Substitutions in a minibinder against a bacterial GIY-YIG domain-containing protein

The target is a bacterial GIY-YIG domain-containing protein, or possibly one domain of it.

Target sequence: MGKKIKRRDNYFVYIVKCPNNFFYTGYTSNLAKRIKRHNSGHGAKYLRGKLPVKLVFAKQYRNYKNALIEERRVKKLTRREKKRMILAYKKKKIN

Starting minibinder sequence: SELKRNRAELKRLSGEFEDFVWDNPEAQALIRAFIKQVIKEQNLYLTEEEFNDQVSASPDGAIVLMEDIIEQLKDDPKGSKKLIKLLEDFLASA

The two are predicted to dock like this:
């Protein structure tokens, strides 16, 4: 029986906005590093030709499984639903 | 050996990692096989359900799992420094 894989306590579900106004939902343990990877052209293939991207939503999770569940849910949301999430995030950031 | 082949194939894939998105099933299958080999060889444990939930959901899930494994290997005095460097180099090109 092997050692159980240790999980960290800092995972993020996030949305970035492309210049063509498309949204991309991702999951990462290091938000700043991942956004930098996207914008350097070494990130998701979907984002090529759609750079630079801008972070418009992020939510931190302490449990990796809750972050995975949320990423799956957010990826299935409509554009209108994602805009609502982004608006709520923007209001919290101002305050 | 199988591990040698997987390490060589991972190195090839890290040079082509930008094509590693969900629309490249061969690359996805190879990284899944490689991660399973690392878990087995390093005597780590993750249930099949946990592995599939994390790795099958997106390329980001596979990346995050690899990052968690790297940190655990760094905490282990017997952890392979060569493997840690290989995984870190792969993720840096990702």
């Amino acid at each position: 029986m092997g050692k159980k894989i240790k999980r960290r306590d800092n995972y993020f579900v996030y949305i970035v906005k492309c210049p063509n106004n498309f949204f991309y939902t991702g999951y990462t343990s290091n938000l700043a590093k991942r956004i930098k990877r996207h914008n350097s052209g070494h990130g998701a293939k979907y984002l090529r030709g759609k750079l630079p991207v801008k972070l418009v939503f992020a939510k931190q999770y302490r449990n990796y499984k809750n972050a995975l569940i949320e990423e799956r849910r957010v990826k299935k949301l409509t554009r209108r639903e994602k805009k609502r999430m982004i608006l709520a995030y923007k209001k919290k950031k101002i305050n | 050996s199988e591990l040698k082949r997987n390490r060589a194939e991972l190195k090839r894939l890290s040079g082509e990692f930008e094509d590693f998105v969900w629309d490249n099933p061969e690359a996805q299958a190879l990284i899944r096989a490689f991660i399973k080999q690392v878990i087995k060889e390093q005597n780590l444990y993750l249930t099949e359900e946990e592995f599939n939930d994390q790795v099958s959901a997106s390329p980001d899930g596979a990346i995050v799992l690899m990052e968690d494994i790297i940190e655990q290997l760094k905490d282990d005095p017997k952890g392979s420094k060569k493997l840690i460097k290989l995984l870190e180099d792969f993720l840096a090109s990702a």

All structures and effects described here come from computational prediction and may differ from real binding.

Step 1 introduces V21Y, L46Y and D68E into the starting design, the initial reference. Binder V21 rests against target K45 and L46 against target I5, while D68 forms salt bridges with target R7 and R8 and hydrogen-bonds to Y11. The variant ranks worse. Y21 finds no stable partner, Y46 only grazes I5, and E68 keeps the bonds to R7 and Y11 but loses the R8 salt bridge. The tyrosines may be too bulky for these small hydrophobic contacts, although their effects are not isolated.

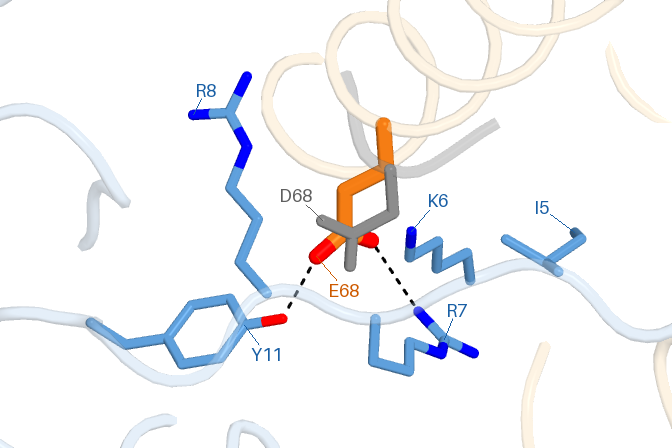
D68E near target R7, R8 and Y11, with the old side chain in gray, the new one in orange and target residues in blue. Only one of the repeated predictions is pictured each time, with dashes for its possible hydrogen bonds; a bond that most other predictions lack is treated as absent in the text.

Step 2 tests Q72W alone. Binder Q72, in helix 4, hydrogen-bonds to the backbone of target K4 and K6. The predicted effect is negative. Tryptophan lies against target K3, I5 and K6 but makes neither bond, and binder D60 loses contact with target Y27. The exposed backbone here appears to suit an amide better than a large ring.

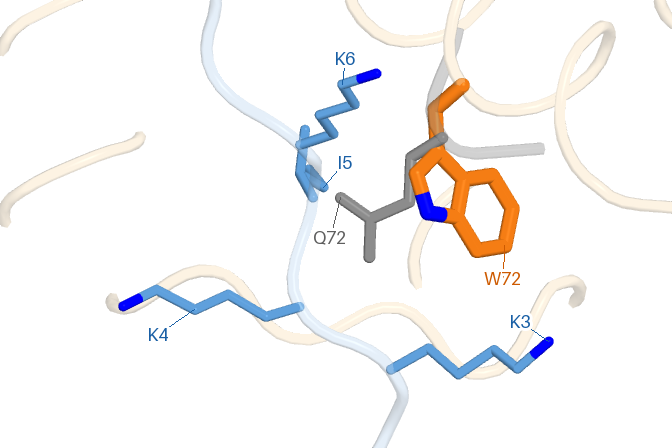
Q72W beside target K3, K4, I5 and K6.

Step 3 combines I39M, S58G and D68E. Binder I39 touches target I5, S58 hydrogen-bonds to target E71, and D68 pairs with target R7 and R8. The set is predicted to be neutral, and the reference stays. Methionine preserves the I5 contact, glycine gives up the hydrogen bond, and binder E71 takes over the R8 salt bridge from position 68. Glutamate thus seems tolerable at 68, which points to the tyrosines as the likelier problem in step 1.

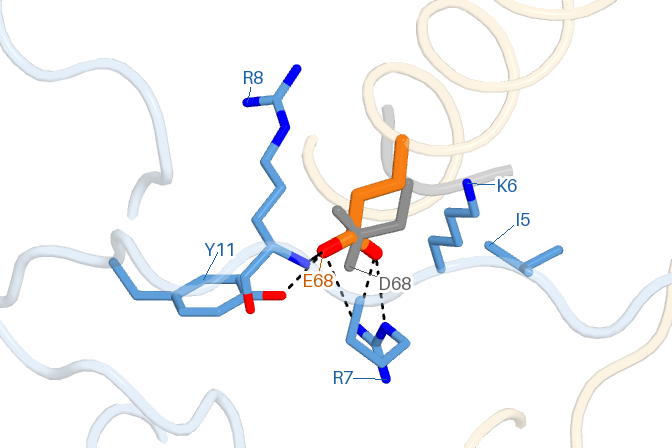
D68E beside target R7, R8 and Y11.

In step 4 the substitutions are Y45P, Q54D and L65V. Binder Y45 pairs backbone to backbone with target K3 and I5, Q54 hydrogen-bonds to target R7 and packs against Y64 and L68, and L65 brushes target I5 and R7. The design ranks far worse, and the complex cannot be modelled reliably. Proline lacks the amide hydrogen used in backbone pairing, and aspartate may be too short at 54; either could contribute.

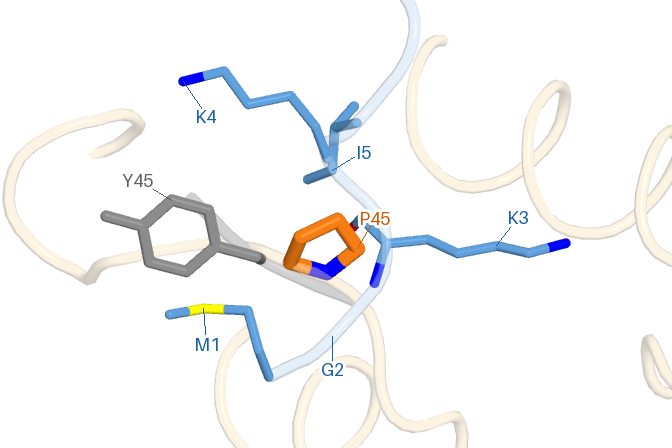
Y45P near target G2, K3 and I5, with the variant overlaid on the earlier pose.

Step 5 applies L65V, D68I and I69V, all in helix 4. Binder L65 lightly touches target I5, I69 packs against it, and D68 engages target R7 and R8. The predicted effect is strongly negative, leaving the binder's placement uncertain. Isoleucine cannot offset the arginines' charge, and the smaller valines probably give I5 less cover.

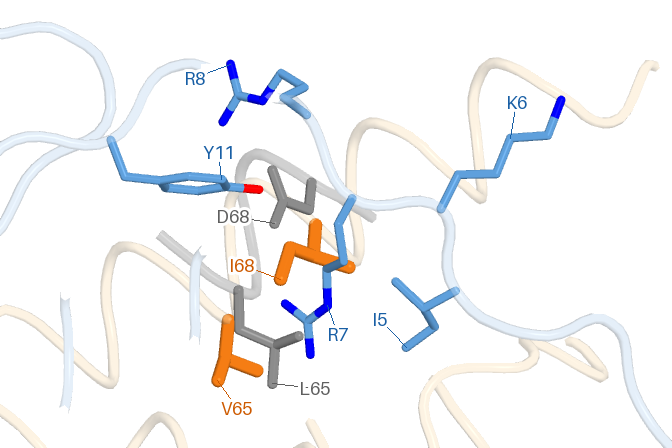
D68I and L65V near target I5, R7, R8 and Y11, superimposed on the earlier pose.

Step 6 brings together D68T, Q72Y and A94V. Binder D68 pairs with target R7 and R8, Q72 bonds to the target backbone, and the terminal A94 has only glancing contacts near target R37. The modelled interface deteriorates. T68 merely leans on R7, Y72 just reaches target K3, and V94 has no lasting contact. Losing the polar bonds at 68 and 72 is the probable cause, consistent with steps 2 and 5.

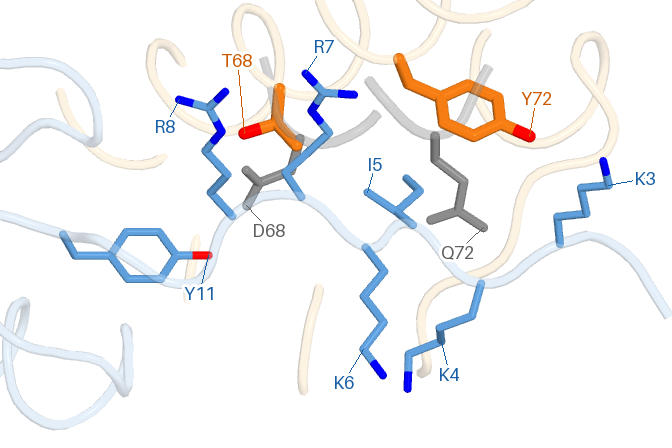
D68T and Q72Y near target K3, K6, R7, R8 and Y11.

Step 7 makes the single substitution W22Y in helix 1, where the tryptophan has no consistent target partner. It is predicted to be beneficial, and the variant becomes the reference. Y22 hydrogen-bonds to target Y24 and packs against A44, while nearby binder E18 gains salt bridges with target R34 and R37. The smaller ring and its hydroxyl may let helix 1 settle against this basic surface.

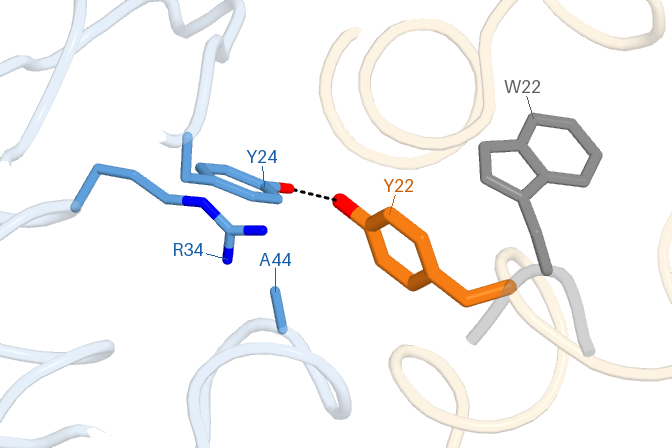
W22Y with target Y24, R34 and A44.

Step 8 consists of Y22W, L44I and E67T. Binder Y22 contacts target Y24 and A44, L44 touches target I5, and E67 hydrogen-bonds to target S29. This design ranks worse than the reference. I44 still meets I5, but T67 loses the hydrogen bond, W22 again lacks a partner, and binder E18 loses its salt bridge to target R37. Undoing step 7 plausibly explains part of the decline.

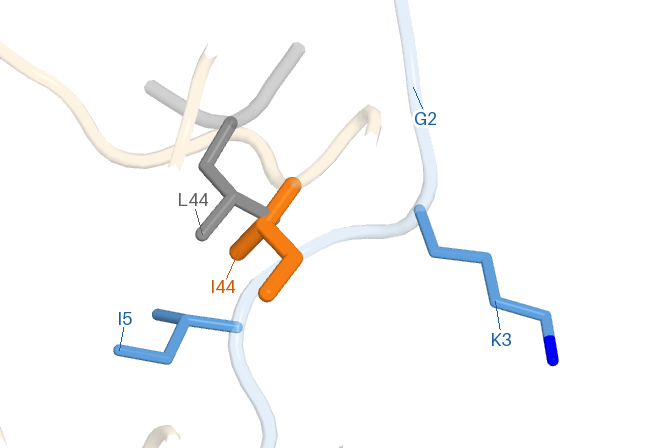
L44I beside target G2, K3 and I5.

Step 9 introduces D60Q, G61V and D68W. Binder D60 bonds to the backbone of target Y27 and pairs with R34, despite lying near the target's acidic E71. Binder G61 skims target Y27 and L68, and D68 pairs with target R7 and R8. The set is predicted to be strongly deleterious, and no dependable binding mode emerges. It removes acids that face arginines and adds bulk where space is probably limited.

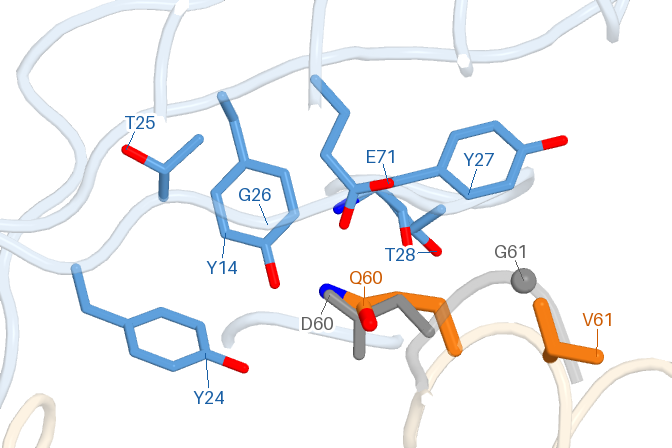
D60Q and G61V near target Y14, Y27 and E71, placed on the earlier pose.

Step 10 comprises D19T, N43F and P59T. Binder D19 forms a salt bridge with target R48, N43 pairs with target K3 through its backbone, and P59 has no persistent contact. The modelled interface improves, making this the new reference. T19 hydrogen-bonds to target R37, and binder Y22 exchanges its bond to target Y24 for packing on R34 and G43. F43 keeps the backbone bond and T59 gains no partner, so the benefit may lie in how helix 1 sits, though no substitution is tested separately.

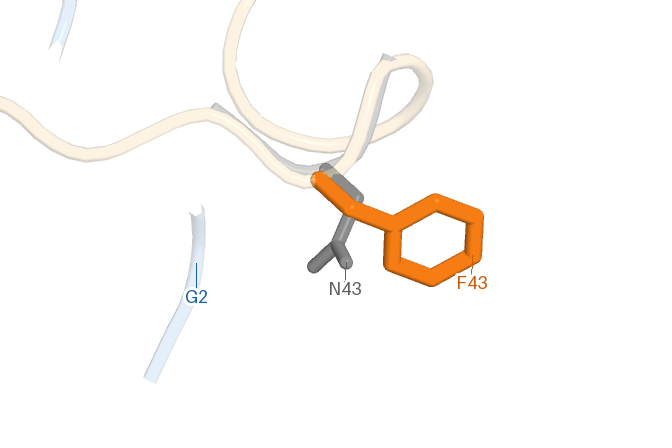
N43F next to target G2.

Step 11 tests E18R, P25F and L46G. Binder E18 pairs with target R34 and R37, P25 rests on target K45, and L46 on target I5. The variant ranks far worse. R18 puts positive charge beside R37, F25 and G46 lose their contacts, and binder T19 no longer bonds to R37. Charge repulsion and lost packing probably both contribute.

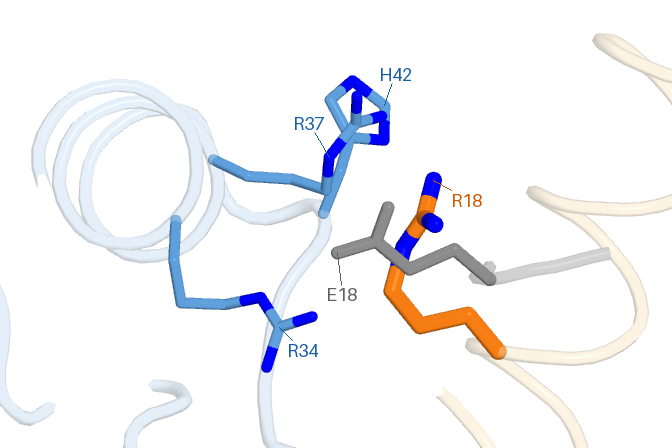
E18R with target R34, R37 and H42.

In step 12 the substitutions are T19Y, L44Q and L65W. Binder T19 hydrogen-bonds to target R37, and L44 and L65 now both pack against target I5. The predicted effect is strongly negative, with no trustworthy model of the complex. Polar glutamine is likely a poor neighbor for I5, and the new rings may crowd their sites.

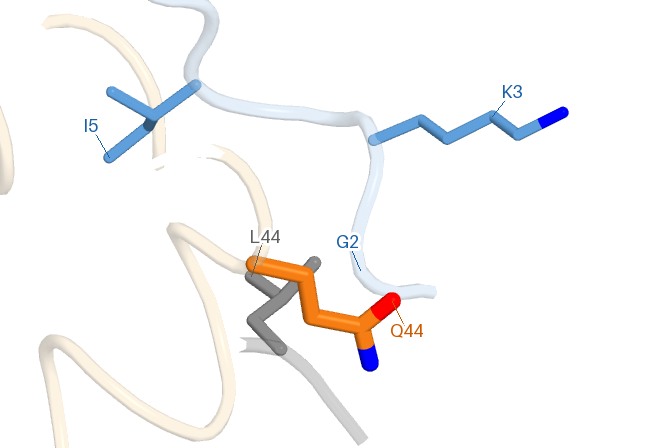
L44Q near target G2, K3 and I5.

Step 13 combines G15D, Q28H and Q54E. Binder G15 bonds to target R37 through its backbone, Q28 has no regular partner, and Q54 hydrogen-bonds to target R7 while lying against Y64 and L68. The predicted effect is positive, and the substitutions are carried into the reference. D15 adds salt bridges with target K33 and R37, E54 forms one with R7 while keeping its packing, and H28 still has no partner. Better charge complementarity is the likely reason, although neither acid can be credited alone.

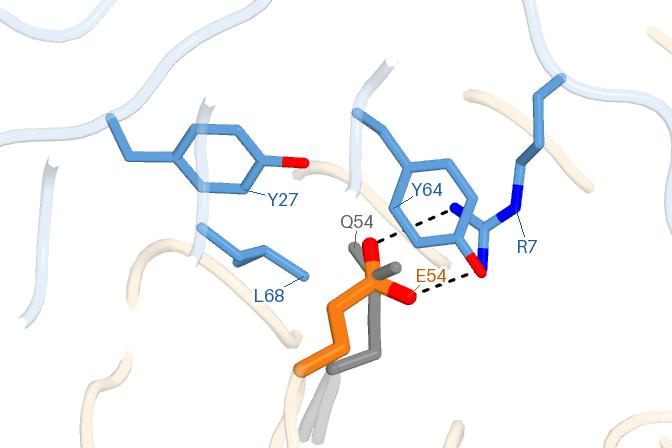
Q54E with target R7, Y27, Y64 and L68.

Step 14 makes only E54M, replacing the helix 3 glutamate that pairs with target R7 and packs against Y64 and L68. It is predicted to be strongly deleterious. Methionine touches R7 and Y64 but loses the salt bridge and the L68 contact, and binder E50 parts from target K65. Despite its hydrophobic neighbors, this site appears to need a polar tip for R7.

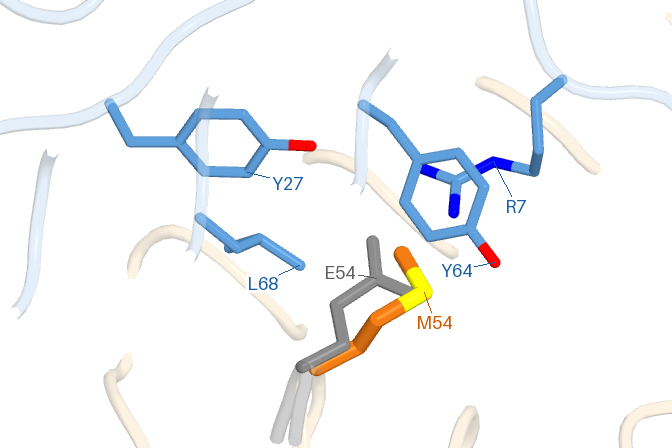
E54M with target R7, Y27, Y64 and L68.

Step 15 applies P25H, L44D and E54W. Binder P25 contacts target K45, L44 contacts target I5, and E54 pairs with target R7. The design ranks far worse and yields no credible docked arrangement. Tryptophan removes the R7 salt bridge, as methionine does, and aspartate would place a charge against hydrophobic I5; either may be costly.

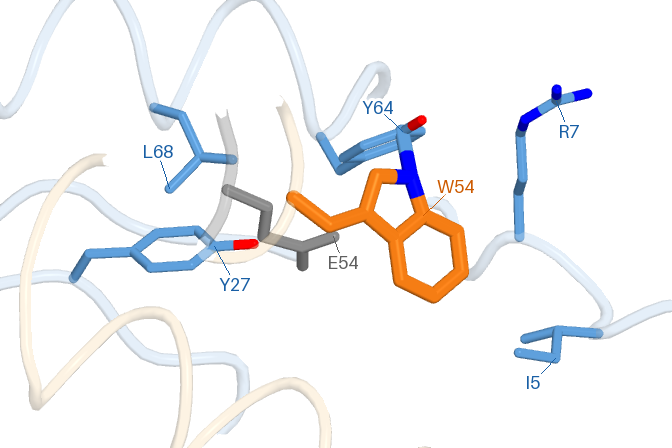
E54W near target I5, R7, Y64 and L68.

Step 16 introduces E18Q, E50I and I69V. Binder E18 pairs with target R34 and R37, E50 with target K65, and I69 packs against target I5. The predicted effect is strongly negative, and the binding position is unresolved. The lost charges and the shorter side chain at I5 are plausible causes that cannot be separated here.

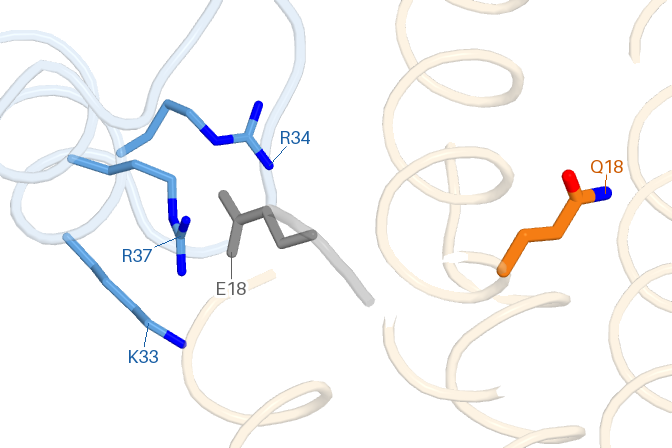
E18Q near target K33, R34 and R37, overlaid on the earlier pose.

The best design overall is that of step 13, carrying G15D, D19T, W22Y, Q28H, N43F, Q54E and P59T. It ranks far better than the start, and its interface is predicted with confidence.

Final sequence: SELKRNRAELKRLSDEFETFVYDNPEAHALIRAFIKQVIKEQFLYLTEEEFNDEVSASTDGAIVLMEDIIEQLKDDPKGSKKLIKLLEDFLASA

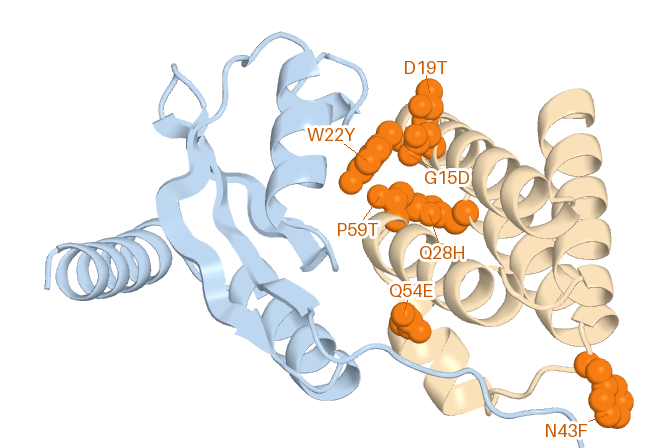
The final complex, with the target in pale blue, the binder in pale orange and side chains that differ from the start as orange spheres.

The predictions favor a binder that meets this basic target with well-placed acids: D15 and E18 facing target K33, R34 and R37; E50 facing K65; E54 facing R7; D60 facing R34; and aspartate, or possibly glutamate, at 68 facing R7, R8 and Y11. They also favor aliphatic side chains at binder positions 39, 44, 46, 65 and 69 around target I5, with backbone pairing at 43 and 45 along the target's N-terminal segment. Single substitutions give the clearest evidence, supporting tyrosine over tryptophan at 22, glutamate over methionine at 54, and glutamine over tryptophan at 72. The combined substitutions suggest, less directly, avoiding neutralized or reversed acids, proline at 45, and polar, smaller or much bulkier residues around target I5.